Researcher: Two sequences first, each on its own line.
Target, an AAA family ATPase from Hyphomicrobiales, possibly one domain of it: MPAILPLAEFGERIVILGPSNAGKSTLAEAISGATGLPAIHLDRFRFLENSDWQERPDEEFKRLHDEAVASARWVMEGNYSKLYPTRFARATGAIVLWDNRWRRMGRYLLRTFGFKPRAGMLEGGRDSLKWSMVKWVFIVSARRPQRYPETARSIGVPMVYCRSARELNALYDAWALTRP
Starting binder, a 93-residue minibinder: MSIKELLLQFIDNDPSFSRLFPPEVAEALKAEIRRRAAAGASDAELVIFFLDYVVGNPELARPELDDDEAADLADNAAFNFIRYYVEQEKRNQ

Folding the sequences together gives this model.
């Protein structure tokens, strides 16, 4: 992992992007605790509180988002690509998190189907369906989530991309963050 | 249950798939799976076709989804099918 810029270089309006379950919400709260930046979780605007995933109307979601973006200081986590232009116009720093659930699925399938990792990797791989599925999963694993880093780079602000749990832990250490 | 039948049943019942694709897309995909099976496609070919179709056709997603929501639902649907297959395999041991 390249040298990690100090958190102060990311300014006071920080976006956190990445796939579901990448740890964006936890990181936003950790940064908020260390800096006093208000943590903003876009899912709380998207969905009604205490609902079974009922969505707010699109106009109300956009209004809540734009009102929060207009503030001087925030750490805002979530994607919602239709709203990127408004958010990115004000962002001062970007963090991209990665969760490679497909690699975990691939390892699970290797165990479950009885394949053993060795030199040559798939010693027991004679069942064409199961082997094809394992290969497909590792191919997908290698390609996801490539668009988030490219999107973040397009903002033109200081950026960090964590490719693994190890790199995310290094970020917590470098910024002296505490998980909430 | 044959792989064809497993795929057709999954398409009808998976919540992530139905949130991602409108019914006309689901019907077209089922028709194409049936056509490929009738033409002699192997179980592996049918499954890989299905998985590639789900993750590779974001333009067919419901128009109210943003690109990130559609990508997450596609990954979920593919992930869910693989788990469904594994569970069916365990029951048929």
């Amino acid at each position: 992992m390249p040298a990690i810029l100090p958190l102060a270089e990311f300014g006071e309006r920080i976006v956190i992007l990445g796939p579901s379950n990448a740890g964006k919400s936890t990181l936003a709260e950790a940064i908020s605790g260390a800096t006093g930046l208000p943590a903003i979780h876009l899912d709380r605007f998207r969905f009604l509180e205490n609902s079974d995933w009922q969505e707010r109307p699109d106009e109300e979601f956009k209004r809540l988002h734009d009102e929060a973006v207009a503030s001087a200081r925030w750490v805002m986590e979530g994607n919602y690509s239709k709203l990127y232009p408004t958010r990115f116009a004000r962002a001062t720093g970007a963090i991209v998190l990665w969760d490679n659930r497909w690699r975990r699925m691939g390892r699970y399938l290797l165990r479950t189907f009885g394949f053993k990792p060795r030199a040559g990797m798939l010693e027991g791989g004679r069942d064409s369906l199961k082997w094809s599925m394992v290969k497909w999963v590792f191919i997908v694993s290698a390609r996801r989530p490539q668009r988030y880093p490219e999107t973040a780079r397009s903002i033109g602000v200081p950026m960090v991309y964590c490719r693994s749990a190890r790199e995310l832990n290094a970020l917590y250490d470098a910024w002296a963050l505490t998980r909430p | 249950m044959s792989i064809k039948e497993l795929l057709l049943q999954f398409i009808d019942n998976d919540p992530s798939f139905s949130r991602l694709f409108p019914p006309e897309v689901a019907e077209a995909l089922k028709a194409e799976i049936r056509r490929r099976a009738a033409a002699g496609a192997s179980d592996a070919e049918l499954v890989i076709f299905f998985l590639d179709y789900v993750v590779g056709n974001p333009e067919l997603a419901r128009p109210e989804l943003d690109d990130d929501e559609a990508a997450d639902l596609a990954d979920n649907a593919a992930f869910n099918f693989i788990r469904y297959y594994v569970e069916q395999e365990k029951r048929n041991q």
Where on the target does the binder sit?

Modeller: Mostly on helices. The target offers a greasy, aromatic surface built from W102, M105, L109, F113, L129, M133 and W136, with basic residues R101, K130, R144 and R147 around it. The binder covers it mainly with its helices 4 and 5. All of this is computed, structures and binding effects alike; nothing here has been measured.

Researcher: Start with Y85->K. Y85 is on binder helix 5 and packs against the target's F113, L129, K130 and M133. What happens when that aromatic ring becomes a charged chain?

Modeller: Predicted binding is essentially unchanged, so the starting design remains the current lead. K85 keeps only the contact with the target's M133. The contacts don't explain why losing the rest costs so little.

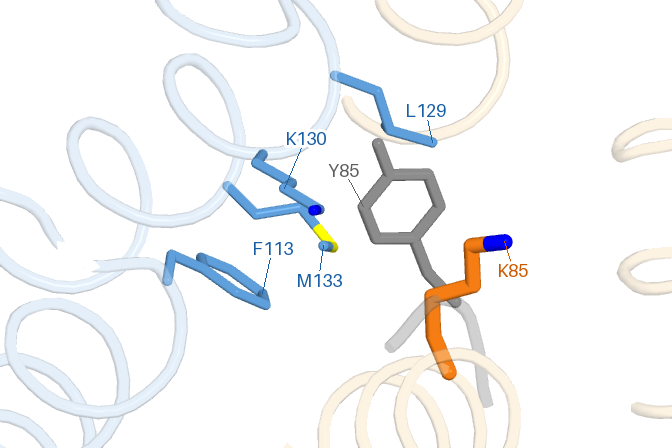
Y85->K beside the target's F113, L129, K130 and M133, with the old side chain in gray, the new one in orange and the target's residues in blue. Each close-up shows one of several predicted models, with close polar atoms joined by dashes; a bond that most other predictions lack is treated as absent in the text.

Researcher: Next, K90->R, near the end of helix 5. K90 makes only slight contact with the target's Y108 and T112, and the edit keeps the positive charge.

Modeller: The variant is computed to be neutral, and the lead stays as it was. R90 settles on no target residue. Since the lysine has little contact to lose, an even result is plausible.

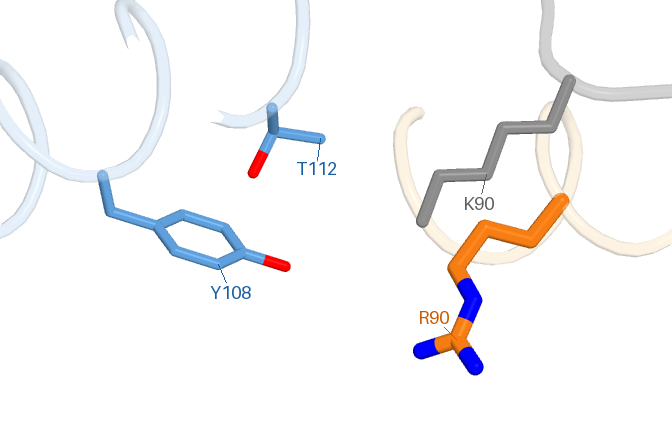
K90->R near the target's Y108 and T112.

Researcher: Now a pair on helix 4, V47->R/D52->S. V47 packs on the target's L129, and D52 hydrogen-bonds to the target's W136.

Modeller: The pair comes out level with the current lead, which is kept. R47 only grazes the target's L129, K130 and M133, while S52 still hydrogen-bonds to W136. Perhaps that surviving bond helps hold the prediction steady, but the two edits can't be separated here.

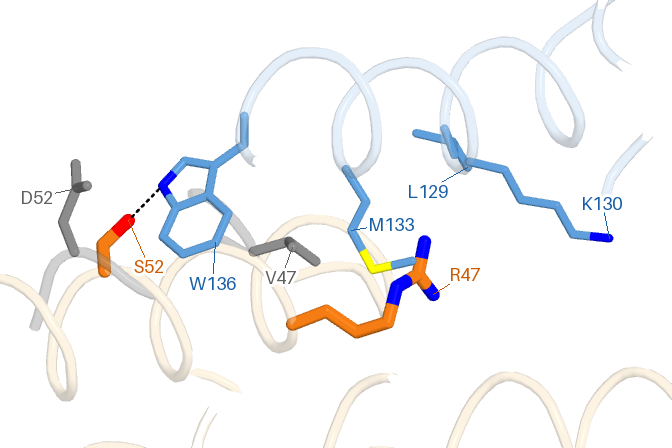
V47->R/D52->S with the target's L129, K130, M133 and W136.

Researcher: Staying on helix 4, V55->I. V55 packs on the target's W136, and isoleucine is the same kind of side chain, slightly larger.

Modeller: No real change is predicted, and V55 stays in the lead. I55 still packs on W136 and adds contact with the target's R144, including a hydrogen bond from the binder's own backbone. The likely reason for the small effect is that one greasy side chain replaces another.

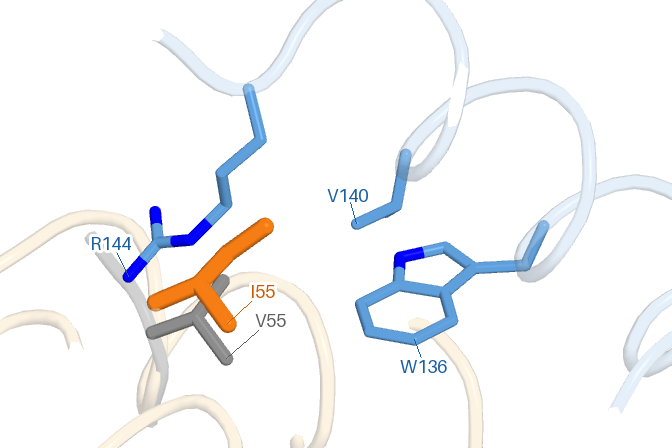
V55->I with the target's W136, V140 and R144.

Researcher: What about D75->E on helix 5? D75 packs on the target's W102 and forms a salt bridge with the target's R144. Glutamate keeps the charge on a longer chain.

Modeller: This one is predicted to boost binding, and E75 is carried forward in the new lead. E75 packs on W102 and also hydrogen-bonds to it, though the salt bridge with R144 is gone. The extra length may suit W102 better, but the contacts show a trade, not a pure gain.

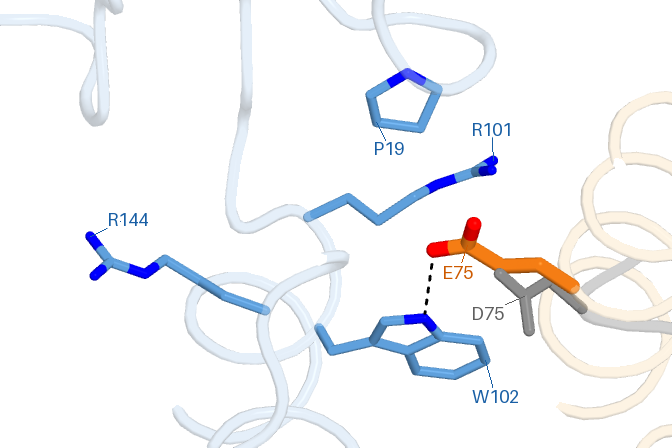
D75->E with the target's P19, R101, W102 and R144.

Researcher: On top of E75, take V55->I/D68->F. V55 packs on W136, as before. D68, at the start of helix 5, touches the target's N79 and Y148, hydrogen-bonds to Y84 and forms a salt bridge with R147. The second edit swaps a charge for an aromatic ring.

Modeller: The variant comes out ahead in the prediction, and both edits join the lead. F68 packs on the target's S81, Y84, R147 and Y148, while I55 stays on W136. A plausible reason is that the broad ring gains more from packing than the aspartate did from its polar contacts. V55->I alone made no difference in the earlier background, which points towards F68 without proving it.

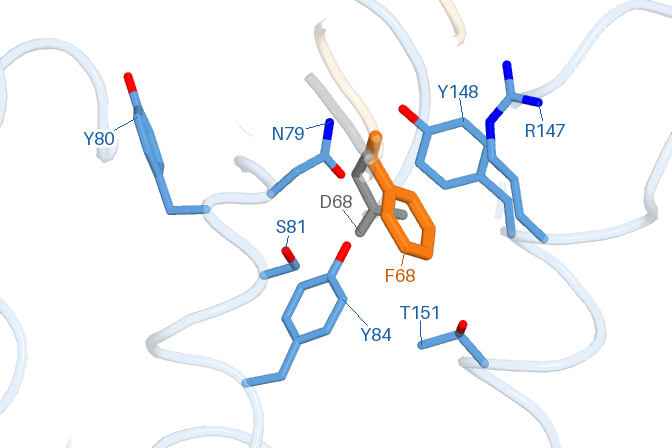
D68->F with the target's N79, Y80, S81, Y84, R147, Y148 and T151.

Researcher: Then A44->S/A71->V. A44, on helix 4, packs on the target's L129. A71, on helix 5, lies close to the target's R147 with only slight contact.

Modeller: Predicted binding is weaker, so both alanines stay. S44 still packs on L129 and gains a hydrogen bond to the target's S132, and V71 now packs on R147. The added contacts don't account for the loss, and neither edit can be blamed alone.

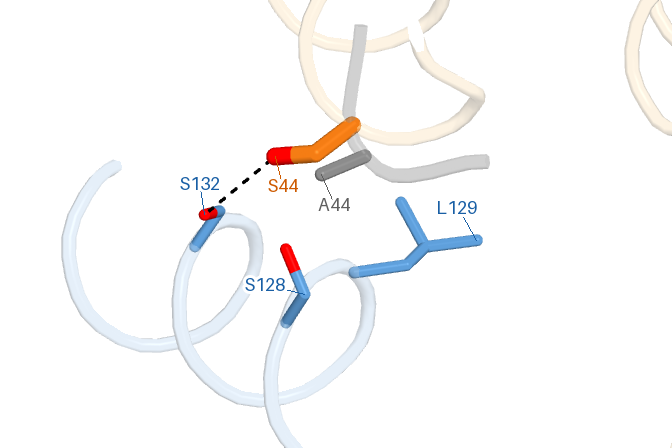
A44->S with the target's S128, L129 and S132.

Researcher: E64->H is in a loop of the binder. E64 has no lasting contact with the target.

Modeller: It ranks about even with the current lead, which keeps E64. H64 packs on and hydrogen-bonds to the target's E55, and its backbone hydrogen-bonds to the target's K82. New contacts, then, need not mean tighter predicted binding. Why these add nothing isn't clear from the structure.

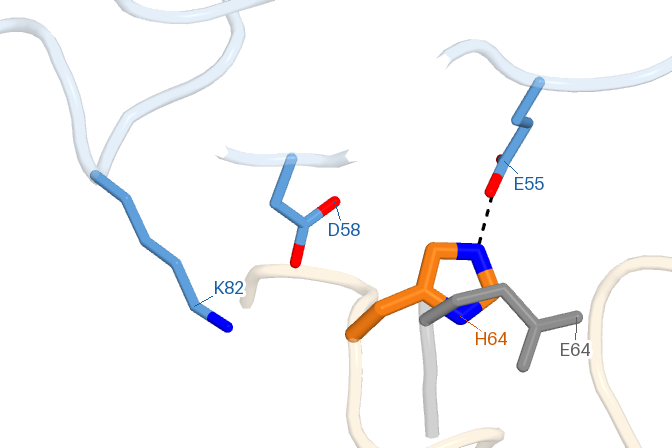
E64->H with the target's E55, D58 and K82.

Researcher: F68->D/A71->D puts two acids on helix 5. In the lead, F68 packs on the target's S81, Y84, R147 and Y148, and A71 barely meets R147.

Modeller: The pair is predicted to diminish binding by a large margin, so F68 and A71 are retained. D68 hydrogen-bonds to Y84 and packs on Y148, but loses its contact with S81 and R147; D71 finds no steady partner. Losing the ring's packing is a likely contributor, although A71->D may share the cost.

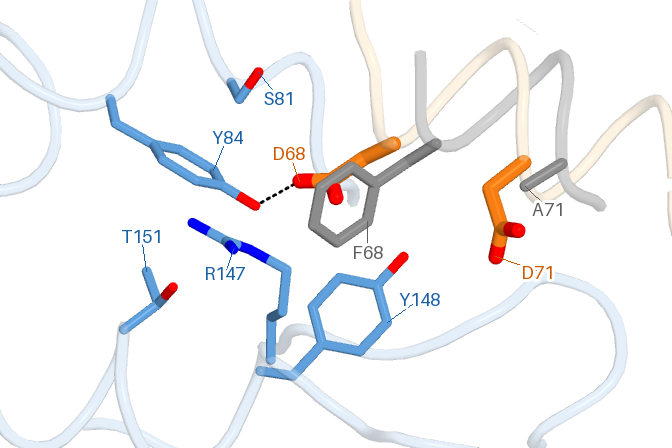
F68->D/A71->D with the target's S81, Y84, R147, Y148 and T151.

Researcher: Consider D66->A/F79->L. D66, in the loop before helix 5, hydrogen-bonds to both the backbone and the side chain of the target's S81. F79, on helix 5, packs on the target's R101, W102 and M105.

Modeller: The variant is computed to be strongly unfavorable, and the lead is unchanged. A66 only brushes S81, since alanine's side chain cannot hydrogen-bond. L79 still packs on the same three target residues, but without an aromatic ring. Either change could matter, and this pair doesn't divide the blame.

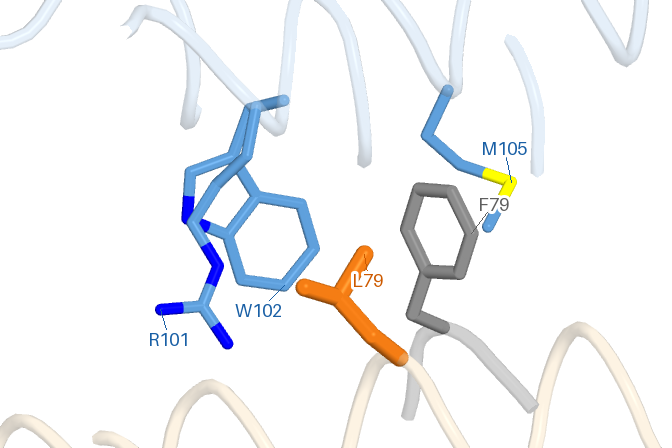
F79->L with the target's R101, W102 and M105.

Researcher: A related pair is D66->N/F79->I. Asparagine can still hydrogen-bond but has no charge, and isoleucine is greasy but not aromatic. The old contacts are those just described.

Modeller: It is predicted to bind much more weakly, and D66 and F79 remain. N66 keeps a hydrogen bond to the side chain of S81 but loses the one to its backbone. I79 touches the same trio as F79. Part of the cost may come from that lost bond, part from the lost ring; the edits are again tied together.

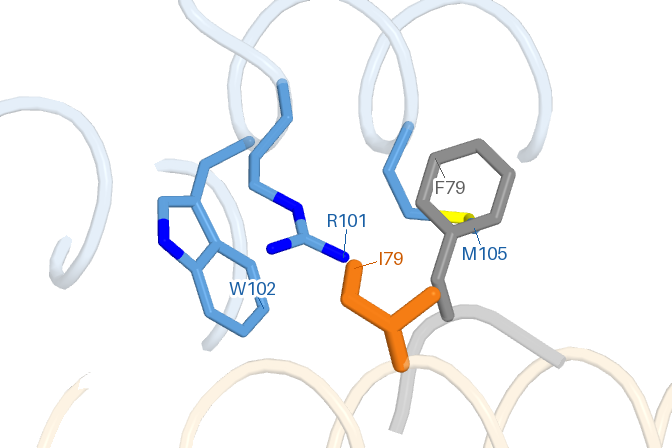
F79->I with the target's R101, W102 and M105.

Researcher: E69->Q removes a negative charge from helix 5. E69 has only a slight contact with the target's Y80.

Modeller: Predicted binding holds steady, and E69 stays in the lead. Q69 packs more firmly on Y80, yet this brings no visible benefit. The position probably lies at the margin of the interface, where charge matters little.

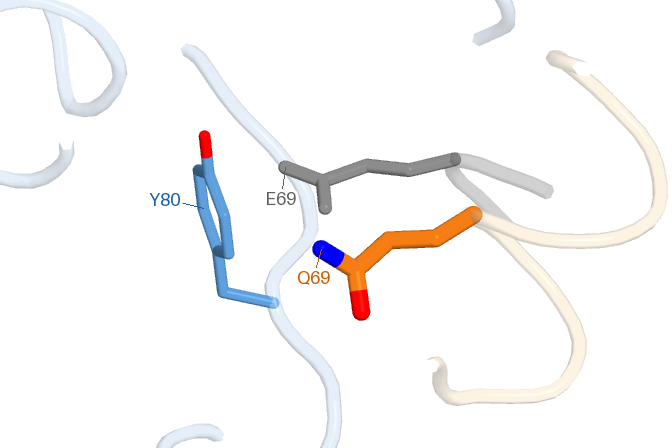
E69->Q with the target's Y80.

Researcher: Back to helix 4 with I48->F/I55->L. I48 packs on the target's S132 and W136, and I55 packs on W136.

Modeller: This pair falls far behind in the prediction, so both isoleucines are kept. F48 reaches more of the target, adding L129 and M133, and L55 stays on W136. Meanwhile A44 loses its contact with L129. The bulkier ring may disturb the packing around it, but I55->L could also contribute.

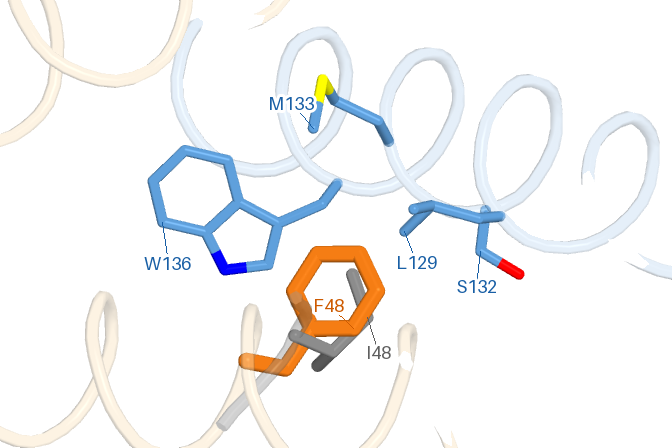
I48->F with the target's L129, S132, M133 and W136.

Researcher: I82->L is a single edit on helix 5. I82 packs on the target's W102, M105, L109, M133 and W136. Leucine has the same size and greasiness but branches differently.

Modeller: The variant is predicted to bind far more weakly, and I82 stays. L82 keeps M105, L109 and M133 but loses both tryptophans, W102 and W136. With nothing else edited, the loss belongs to this swap, and the likely reason is that leucine's shape fits poorly between those rings.

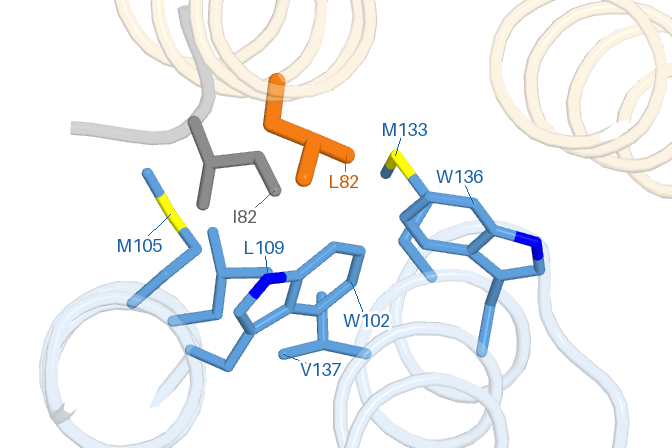
I82->L with the target's W102, M105, L109, M133, W136 and V137.

Researcher: And A44->V, alone this time? A44 packs on the target's L129, and valine is larger and greasier.

Modeller: Predicted binding is much weaker, and A44 is kept. V44 packs on both S128 and L129, but elsewhere I82 loses M105, A78 loses W102 and K90 loses a hydrogen bond to Y108. The extra bulk probably shifts the binder slightly from its preferred seat.

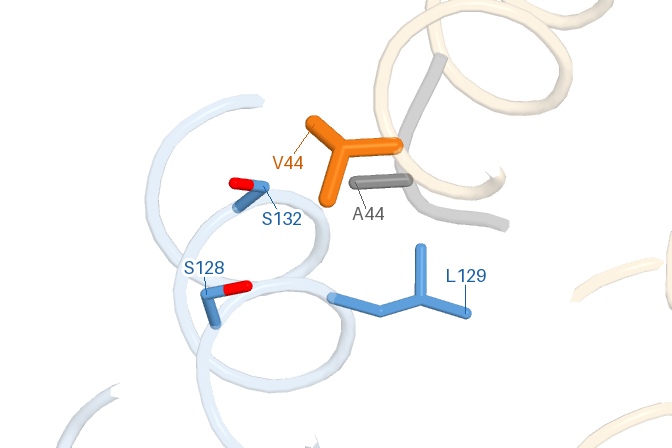
A44->V with the target's S128, L129 and S132.

Researcher: Which design stands at the end?

Modeller: The one carrying D75->E, V55->I and D68->F. It is predicted to bind far more tightly than the starting design.
Final binder: MSIKELLLQFIDNDPSFSRLFPPEVAEALKAEIRRRAAAGASDAELVIFFLDYVIGNPELARPELDDFEAADLAENAAFNFIRYYVEQEKRNQ

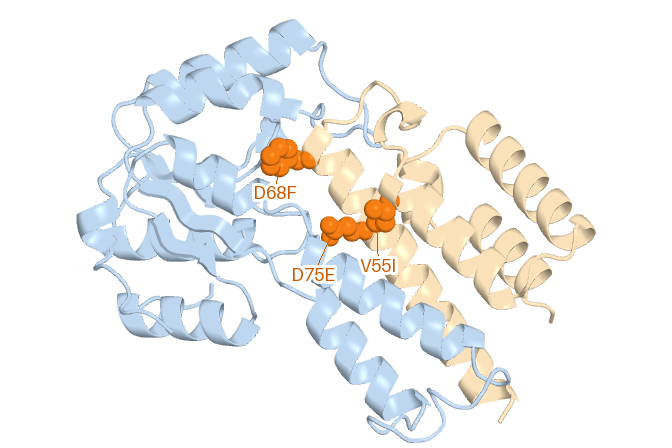
The whole final complex, with the target in pale blue, the binder in pale orange and the side chains that differ from the start as orange spheres.

Researcher: So what does this target want from a binder?

Modeller: The predictions favor a close, greasy fit on helices 4 and 5. Position 82 carries much of it and wants isoleucine, which sits against W102 and W136; even leucine is costly. Position 44 wants to stay small: valine alone is strongly unfavorable, and serine came out behind in a pair.

Researcher: And the polar and aromatic positions?

Modeller: Position 75 favors glutamate over aspartate, beside W102. Position 68 appears to favor phenylalanine against S81, Y84, R147 and Y148, though its edits always came with another. D66, bonded to S81, and F79, packed on R101, W102 and M105, look worth keeping as a pair; which matters more is unresolved. I48 also looks best left alone, with the same doubt, because I55 changed with it.

Researcher: Where is there freedom?

Modeller: Positions 64 and 69 tolerate the edits tried. So do 85 and 90, and 47 with 52, but those were tested only in the starting design. At 55, valine and isoleucine are about equal there. What to avoid is added bulk at 44, a reshaped side chain at 82 and, probably, an acid in place of F68. Nor is a new contact a gain in itself: several variants gain contacts and still come out level or behind.